Antibody edits against a DUF7674 domain-containing protein

The site on this DUF7674 domain-containing protein from Pirellulaceae posed a mixed chemical problem. Aromatic and aliphatic side chains lay among glutamates and exposed backbone groups, so an antibody Fv had to cover nonpolar surface without leaving polar atoms stranded. Every structure and binding outcome described here was computed by a predictive model rather than measured.

Target sequence: MIDRAEMMQAIVSSCPAFAADYDAFVAEWKDESEIPYYLALGGFAQYVISLLETADRLRLQAAFEMIERLHIEGDKYVREAATTGILESLQNTSLHSQTKPDQFLEFLRPVSLRYWRKLEEFWEKGTIITDD

Starting Fv: VH: QVQLTESGPGLVAPSQSLSITCTVSGFSLTSNDVHWVRQPPGKGLEWLVVIYNNGNISYNSALKSRLSISKDNSKSQVFLKMNSLQTDDTAMYYCARSKTMDYWGQGTTLTVSS VL: DIELTQSPATLSVTPGDSVSLSCRASQSVIEFLHWYQQKSHESPRLLIKYIKFRDSGIPSRFSGSGSGTDFTLSINSVETEDFGMYFCQQDRFNLSTFGGGTKLEIK

Residues were numbered sequentially along each chain, not by an antibody convention. In the starting model, light-chain CDR-L1 lay against target Y38, CDR-L2 covered the target stretch from W29 to L39, and CDR-L3 reached target E88, S94, F122 and W123. Heavy-chain CDR-H2 gathered around target S94. Each candidate was built from, and compared with, the best design so far, called the incumbent.

1. Following light-chain E31I+F32P+Y50F, the complex showed impaired predicted binding, and the edits were dropped. Light-chain E31 and F32 had rested on target Y38, with E31 also hydrogen-bonded to target Y77, while light-chain Y50 had covered target P36 and L39. The candidate could not be placed reliably. Proline may have distorted the loop, but no single edit could be blamed.

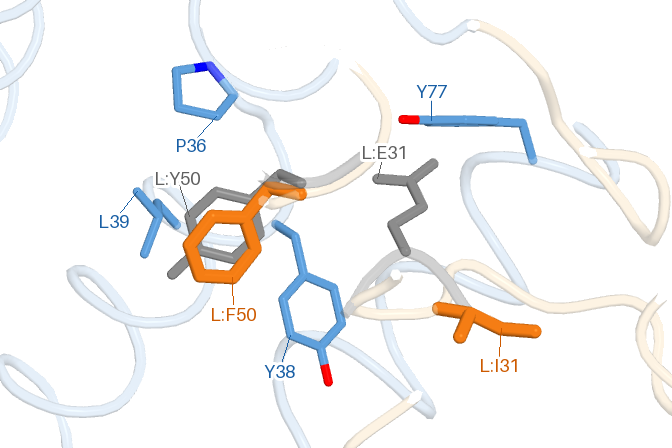
Light-chain Y50F and E31I near target P36, Y38, L39 and Y77, with old side chains gray, new ones orange and target residues blue. Throughout, dashed lines are the polar contacts of just the one model drawn; the description keeps to bonds found in a majority of the models.

2. The light-chain F53Y variant was predicted to keep roughly the affinity of the incumbent, which stayed in place. Either ring lay against target W29, E32, E34, I35 and P36. Tyrosine added hydrogen bonding to the backbone of target E34 and I35, which perhaps only repaid the cost of stripping water from its hydroxyl.

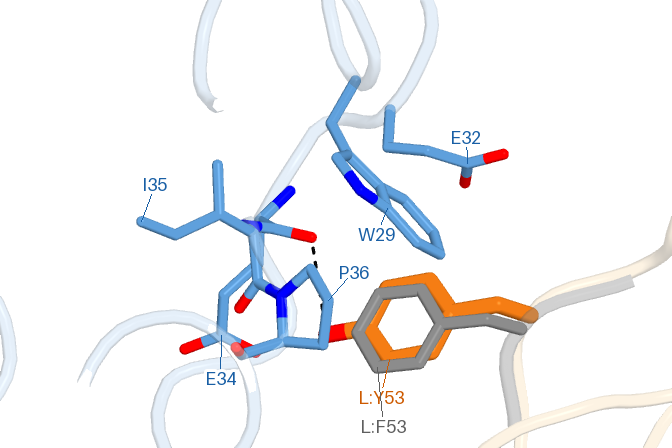
Light-chain F53Y with target W29, E32, E34, I35 and P36.

3. Put simply, heavy-chain N53K + light-chain D55N+L95A made the modelled antibody stick more tightly, and this candidate became the incumbent. None of the original residues had a steady target contact, and afterwards only heavy-chain K53 grazed target Q46. Adding a positive charge and removing a negative one may have suited the acidic target, but the contacts did not explain the gain.

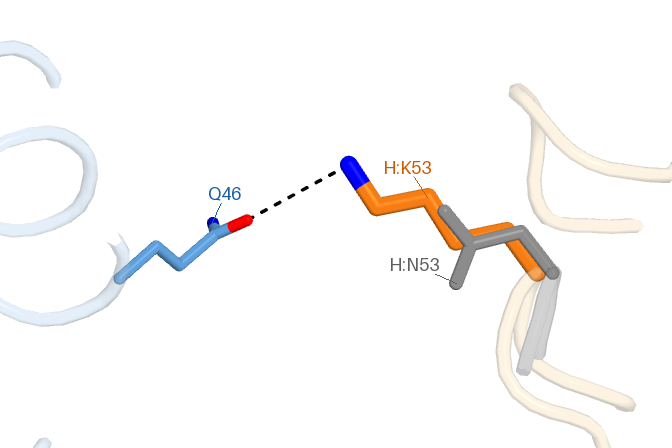
Heavy-chain N53K beside target Q46.

4. Following heavy-chain Y52H, computed binding weakened, and the incumbent stood. Histidine still lay against target S94, as tyrosine had. Its smaller, more polar ring may have covered that residue less effectively.

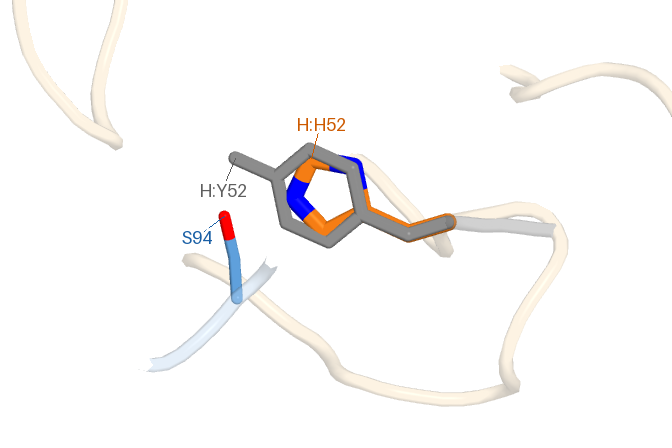
Heavy-chain Y52H beside target S94.

5. The heavy-chain Y52K variant was predicted to lose affinity and was set aside. Lysine also kept the contact with target S94. Together with the histidine result, this suggested that touching the serine was not enough, and that the broad tyrosine ring fitted better than a small ring or a flexible, charged chain.

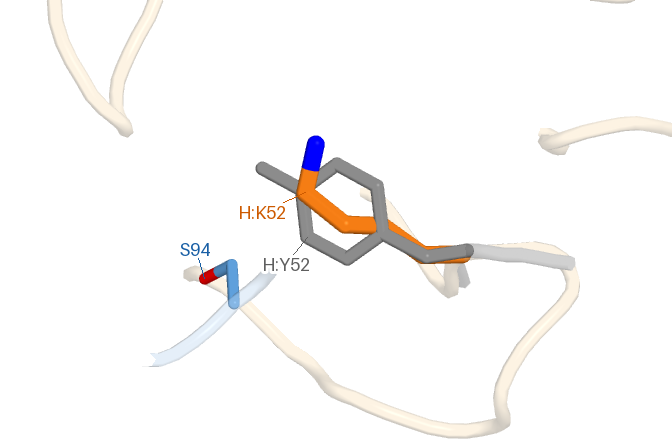
Heavy-chain Y52K beside target S94.

6. In short, heavy-chain S58D tightened predicted binding and was carried forward. Serine had only brushed target S94 and D131, whereas aspartate formed a hydrogen bond to S94. A carboxylate is a good acceptor for a serine hydroxyl, and this local pairing plausibly outweighed any cost of bringing negative charge toward an acidic protein.

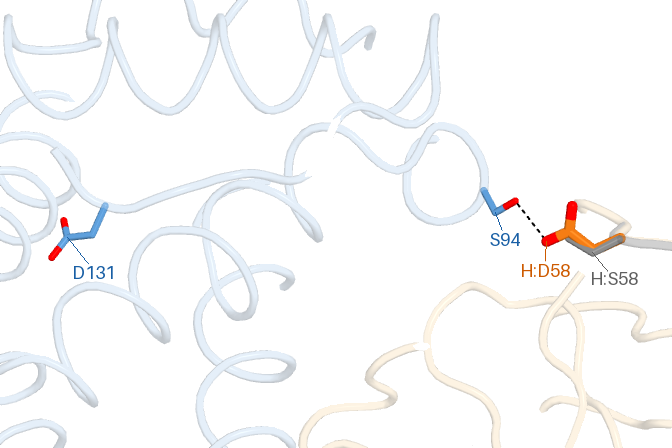
Heavy-chain S58D with target S94 and D131.

7. Following light-chain E31I, the complex showed improved predicted binding, and the edit was kept. Glutamate had leaned on target Y38 and Y77 and hydrogen-bonded to the latter; isoleucine touched only Y38. Light-chain K49, Y50 and F53 also lost their respective packing against target W29, P36 and I35, so the contacts alone did not account for the gain. A nonpolar side chain may have been cheaper to bury against the target ring. The loss in candidate 1 now seemed more likely to involve its other edits, although the background had changed.

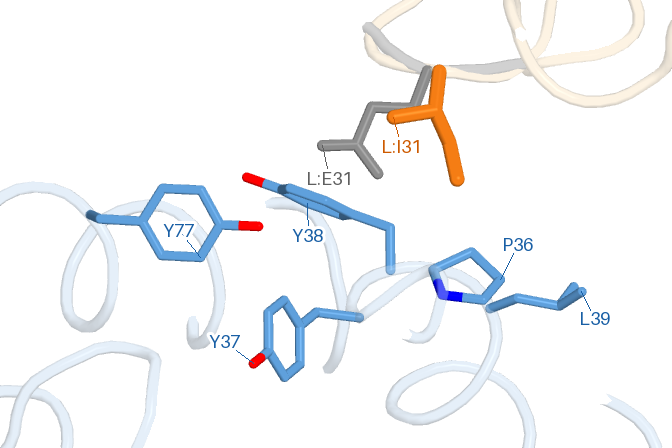
Light-chain E31I with target P36, Y37, Y38, L39 and Y77.

8. The light-chain F53Y+D91S variant was predicted to gain affinity and became the incumbent. Light-chain Y53 preserved packing against target W29, E32 and P36 and added a hydrogen bond to the backbone of target E34. Light-chain position 91 had no lasting target contact before or after. Because F53Y alone had been neutral earlier, the gain could have come from removing the aspartate charge, from the hydrogen bond in its new setting, or from both.

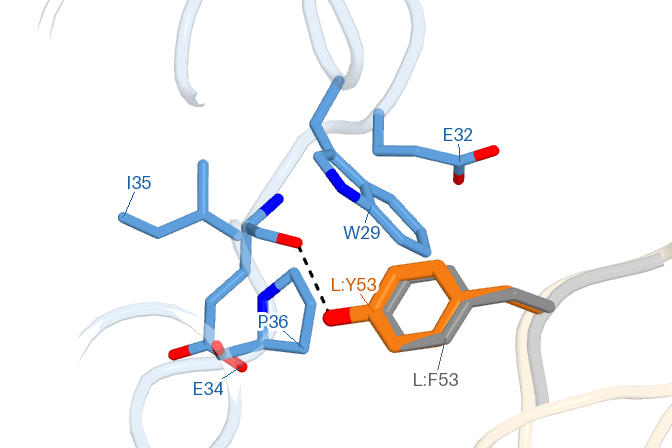
Light-chain F53Y among target W29, E32, E34, I35 and P36.

9. Put simply, heavy-chain I57K left the modelled antibody sticking about as before, and it was not adopted. Neither side chain engaged the target consistently. Extra positive charge was apparently not a benefit everywhere, even against an acidic partner.

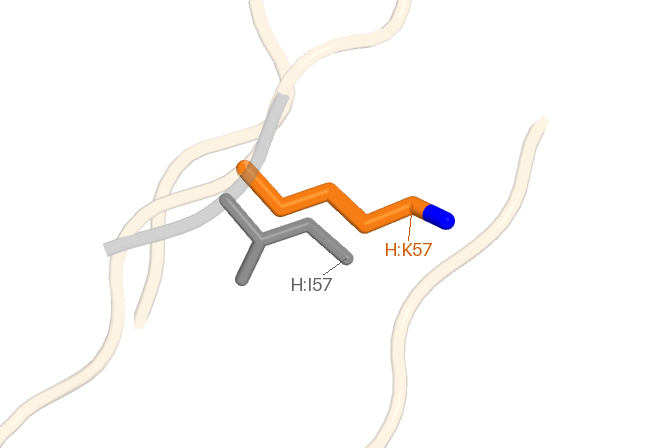
Heavy-chain I57K, with no target residue near enough to be drawn.

10. Following heavy-chain Y52T + light-chain Y53W, predicted binding fell sharply, and the incumbent stood. Threonine scarcely reached target S94, and heavy-chain N54 lost its hydrogen bond to that residue's backbone. Tryptophan lay against target W29, E32, E34 and P36 but lacked tyrosine's bond to the E34 backbone. Both patches changed together, so their shares of the loss could not be separated.

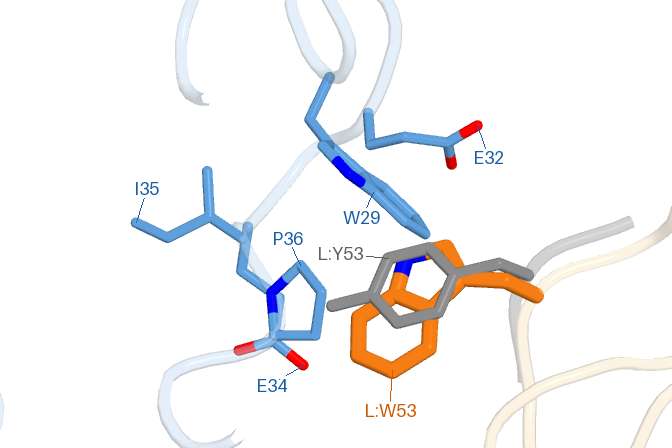
Light-chain Y53W with target W29, E32, E34, I35 and P36.

11. The light-chain Y50R variant was predicted to lose a great deal of affinity and was discarded. In the incumbent, this tyrosine rested against target W29 and L39; with arginine, no dependable binding arrangement emerged. A charged group was probably a poor replacement for a ring on this nonpolar patch, despite the target's nearby glutamates.

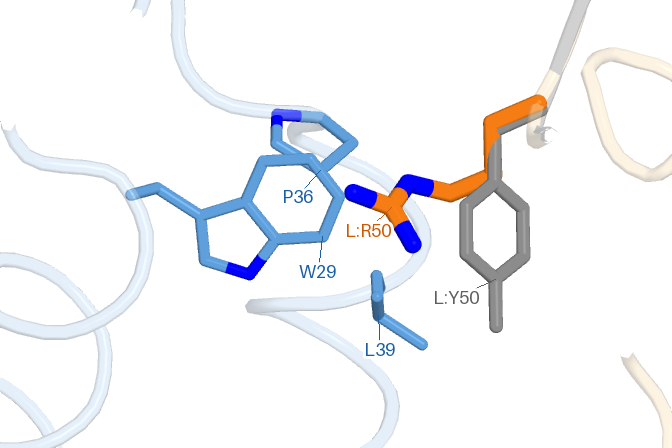
Light-chain Y50R laid onto the earlier design's pose, with target W29, P36 and L39.

12. In short, light-chain K49R left predicted binding about the same, and the incumbent was retained. At this framework position, lysine and arginine each leaned on target W29. Both offer an aliphatic stem and a cationic tip, features compatible with an indole ring, which may have made them interchangeable.

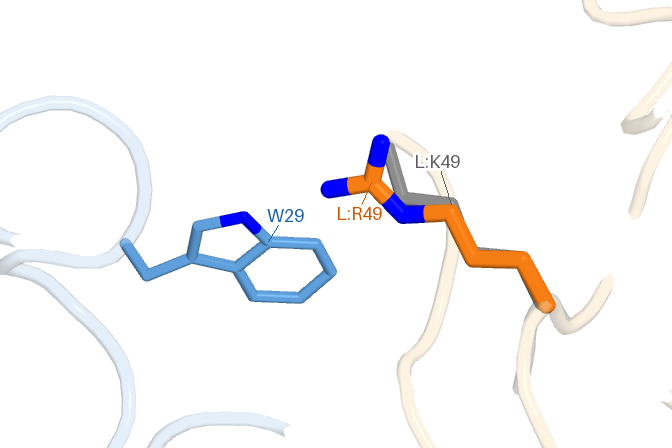
Light-chain K49R beside target W29.

13. Following heavy-chain N54Q + light-chain Y50I+Y53D, computed binding was severely impaired, and the edits were dropped. Heavy-chain N54 had bonded to the backbone of target S94, while the light-chain tyrosines had covered target W29, E32, P36 and L39 and bonded to the target E34 backbone. The candidate's placement was too uncertain to assign new contacts. Losing the rings and introducing aspartate near target glutamates were plausible causes, though neither was isolated.

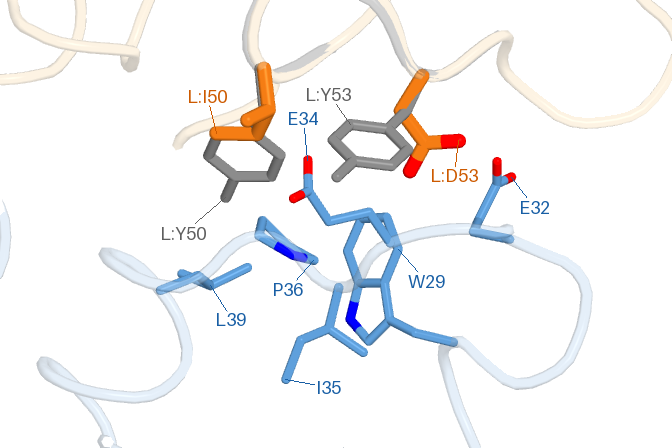
Light-chain Y53D and Y50I laid onto the earlier design's pose, with target W29, E32, E34, I35, P36 and L39.

14. The light-chain I30V+Y53M+F93H variant was predicted to bind far more weakly and was not kept. Valine preserved the contact with target Y38, but methionine retained only target W29, giving up E32, P36 and the E34 backbone bond. Histidine met target W123, whereas phenylalanine had grazed target F122, which light-chain Q27 now contacted. Heavy-chain D58 and light-chain N94 both lost their hydrogen bonds to target S94, suggesting that the combined disturbance spread across the interface.

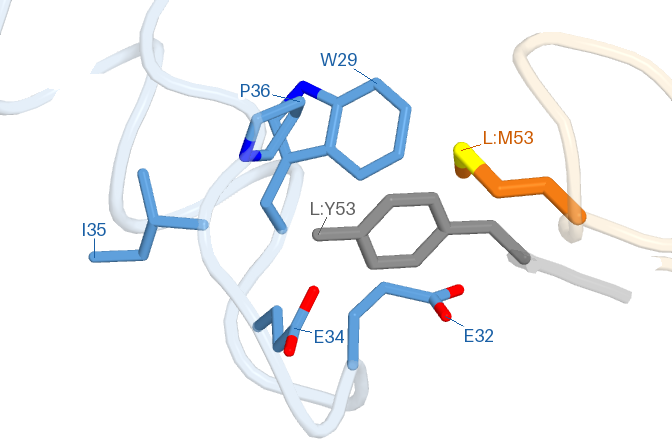
Light-chain Y53M with target W29, E32, E34, I35 and P36.

15. Put simply, light-chain I30Y+N94S made the modelled antibody stick much less tightly, and the incumbent remained. Tyrosine kept the contact with target Y38 and added target E80 and T84, and heavy-chain N56 gained a hydrogen bond to the target T93 backbone. However, light-chain N94 had hydrogen-bonded to target N92 and S94, and the shorter serine held no steady contact. Those lost bonds may have outweighed the added packing, although the bulky tyrosine could also have fitted poorly.

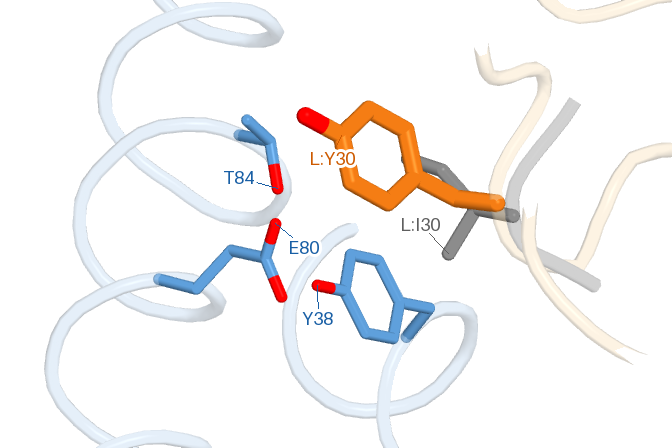
Light-chain I30Y with target Y38, E80 and T84.

The best design overall was candidate 8, which carried heavy-chain N53K+S58D and light-chain E31I+F53Y+D55N+D91S+L95A. Its predicted binding was far better than that of the starting Fv, and its interface was modelled with confidence.

Final Fv: VH: QVQLTESGPGLVAPSQSLSITCTVSGFSLTSNDVHWVRQPPGKGLEWLVVIYKNGNIDYNSALKSRLSISKDNSKSQVFLKMNSLQTDDTAMYYCARSKTMDYWGQGTTLTVSS VL: DIELTQSPATLSVTPGDSVSLSCRASQSVIIFLHWYQQKSHESPRLLIKYIKYRNSGIPSRFSGSGSGTDFTLSINSVETEDFGMYFCQQSRFNASTFGGGTKLEIK

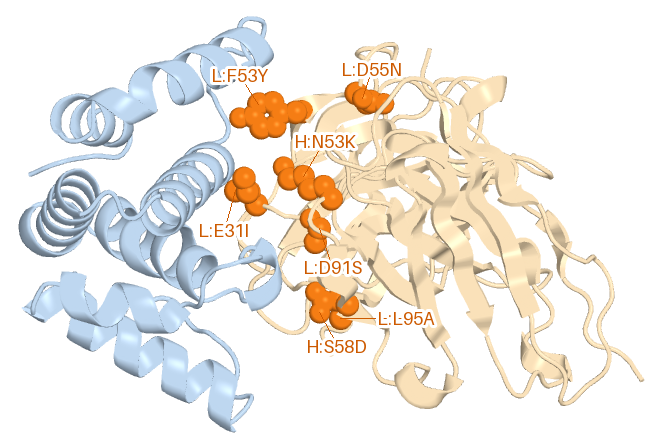
The whole final complex, with the target pale blue, the antibody pale orange and side chains that differ from the start as orange spheres.

The predictions favored nonpolar cover for the target's aromatic patches. Light-chain I30, I31 and F32 surrounded target Y38, with isoleucine preferred to glutamate at position 31. Around target W29, P36 and L39, the favored design had tyrosines at light-chain 50 and 53, the latter also bonding to the target E34 backbone, and tolerated lysine or arginine at light-chain 49. Light-chain K52 and R92 formed salt bridges with target E34 and E88, respectively, but were never varied.

Around target S94, the predictions favored tyrosine at heavy-chain 52 and short hydrogen-bonding side chains: heavy-chain N54, N56 and D58, and light-chain N94, of which only D58 was tested alone. Single edits argued against histidine or lysine at heavy-chain 52 and arginine at light-chain 50. Combined edits cautioned, less conclusively, against proline at light-chain 32, serine at light-chain 94, and tryptophan, methionine or aspartate at light-chain 53.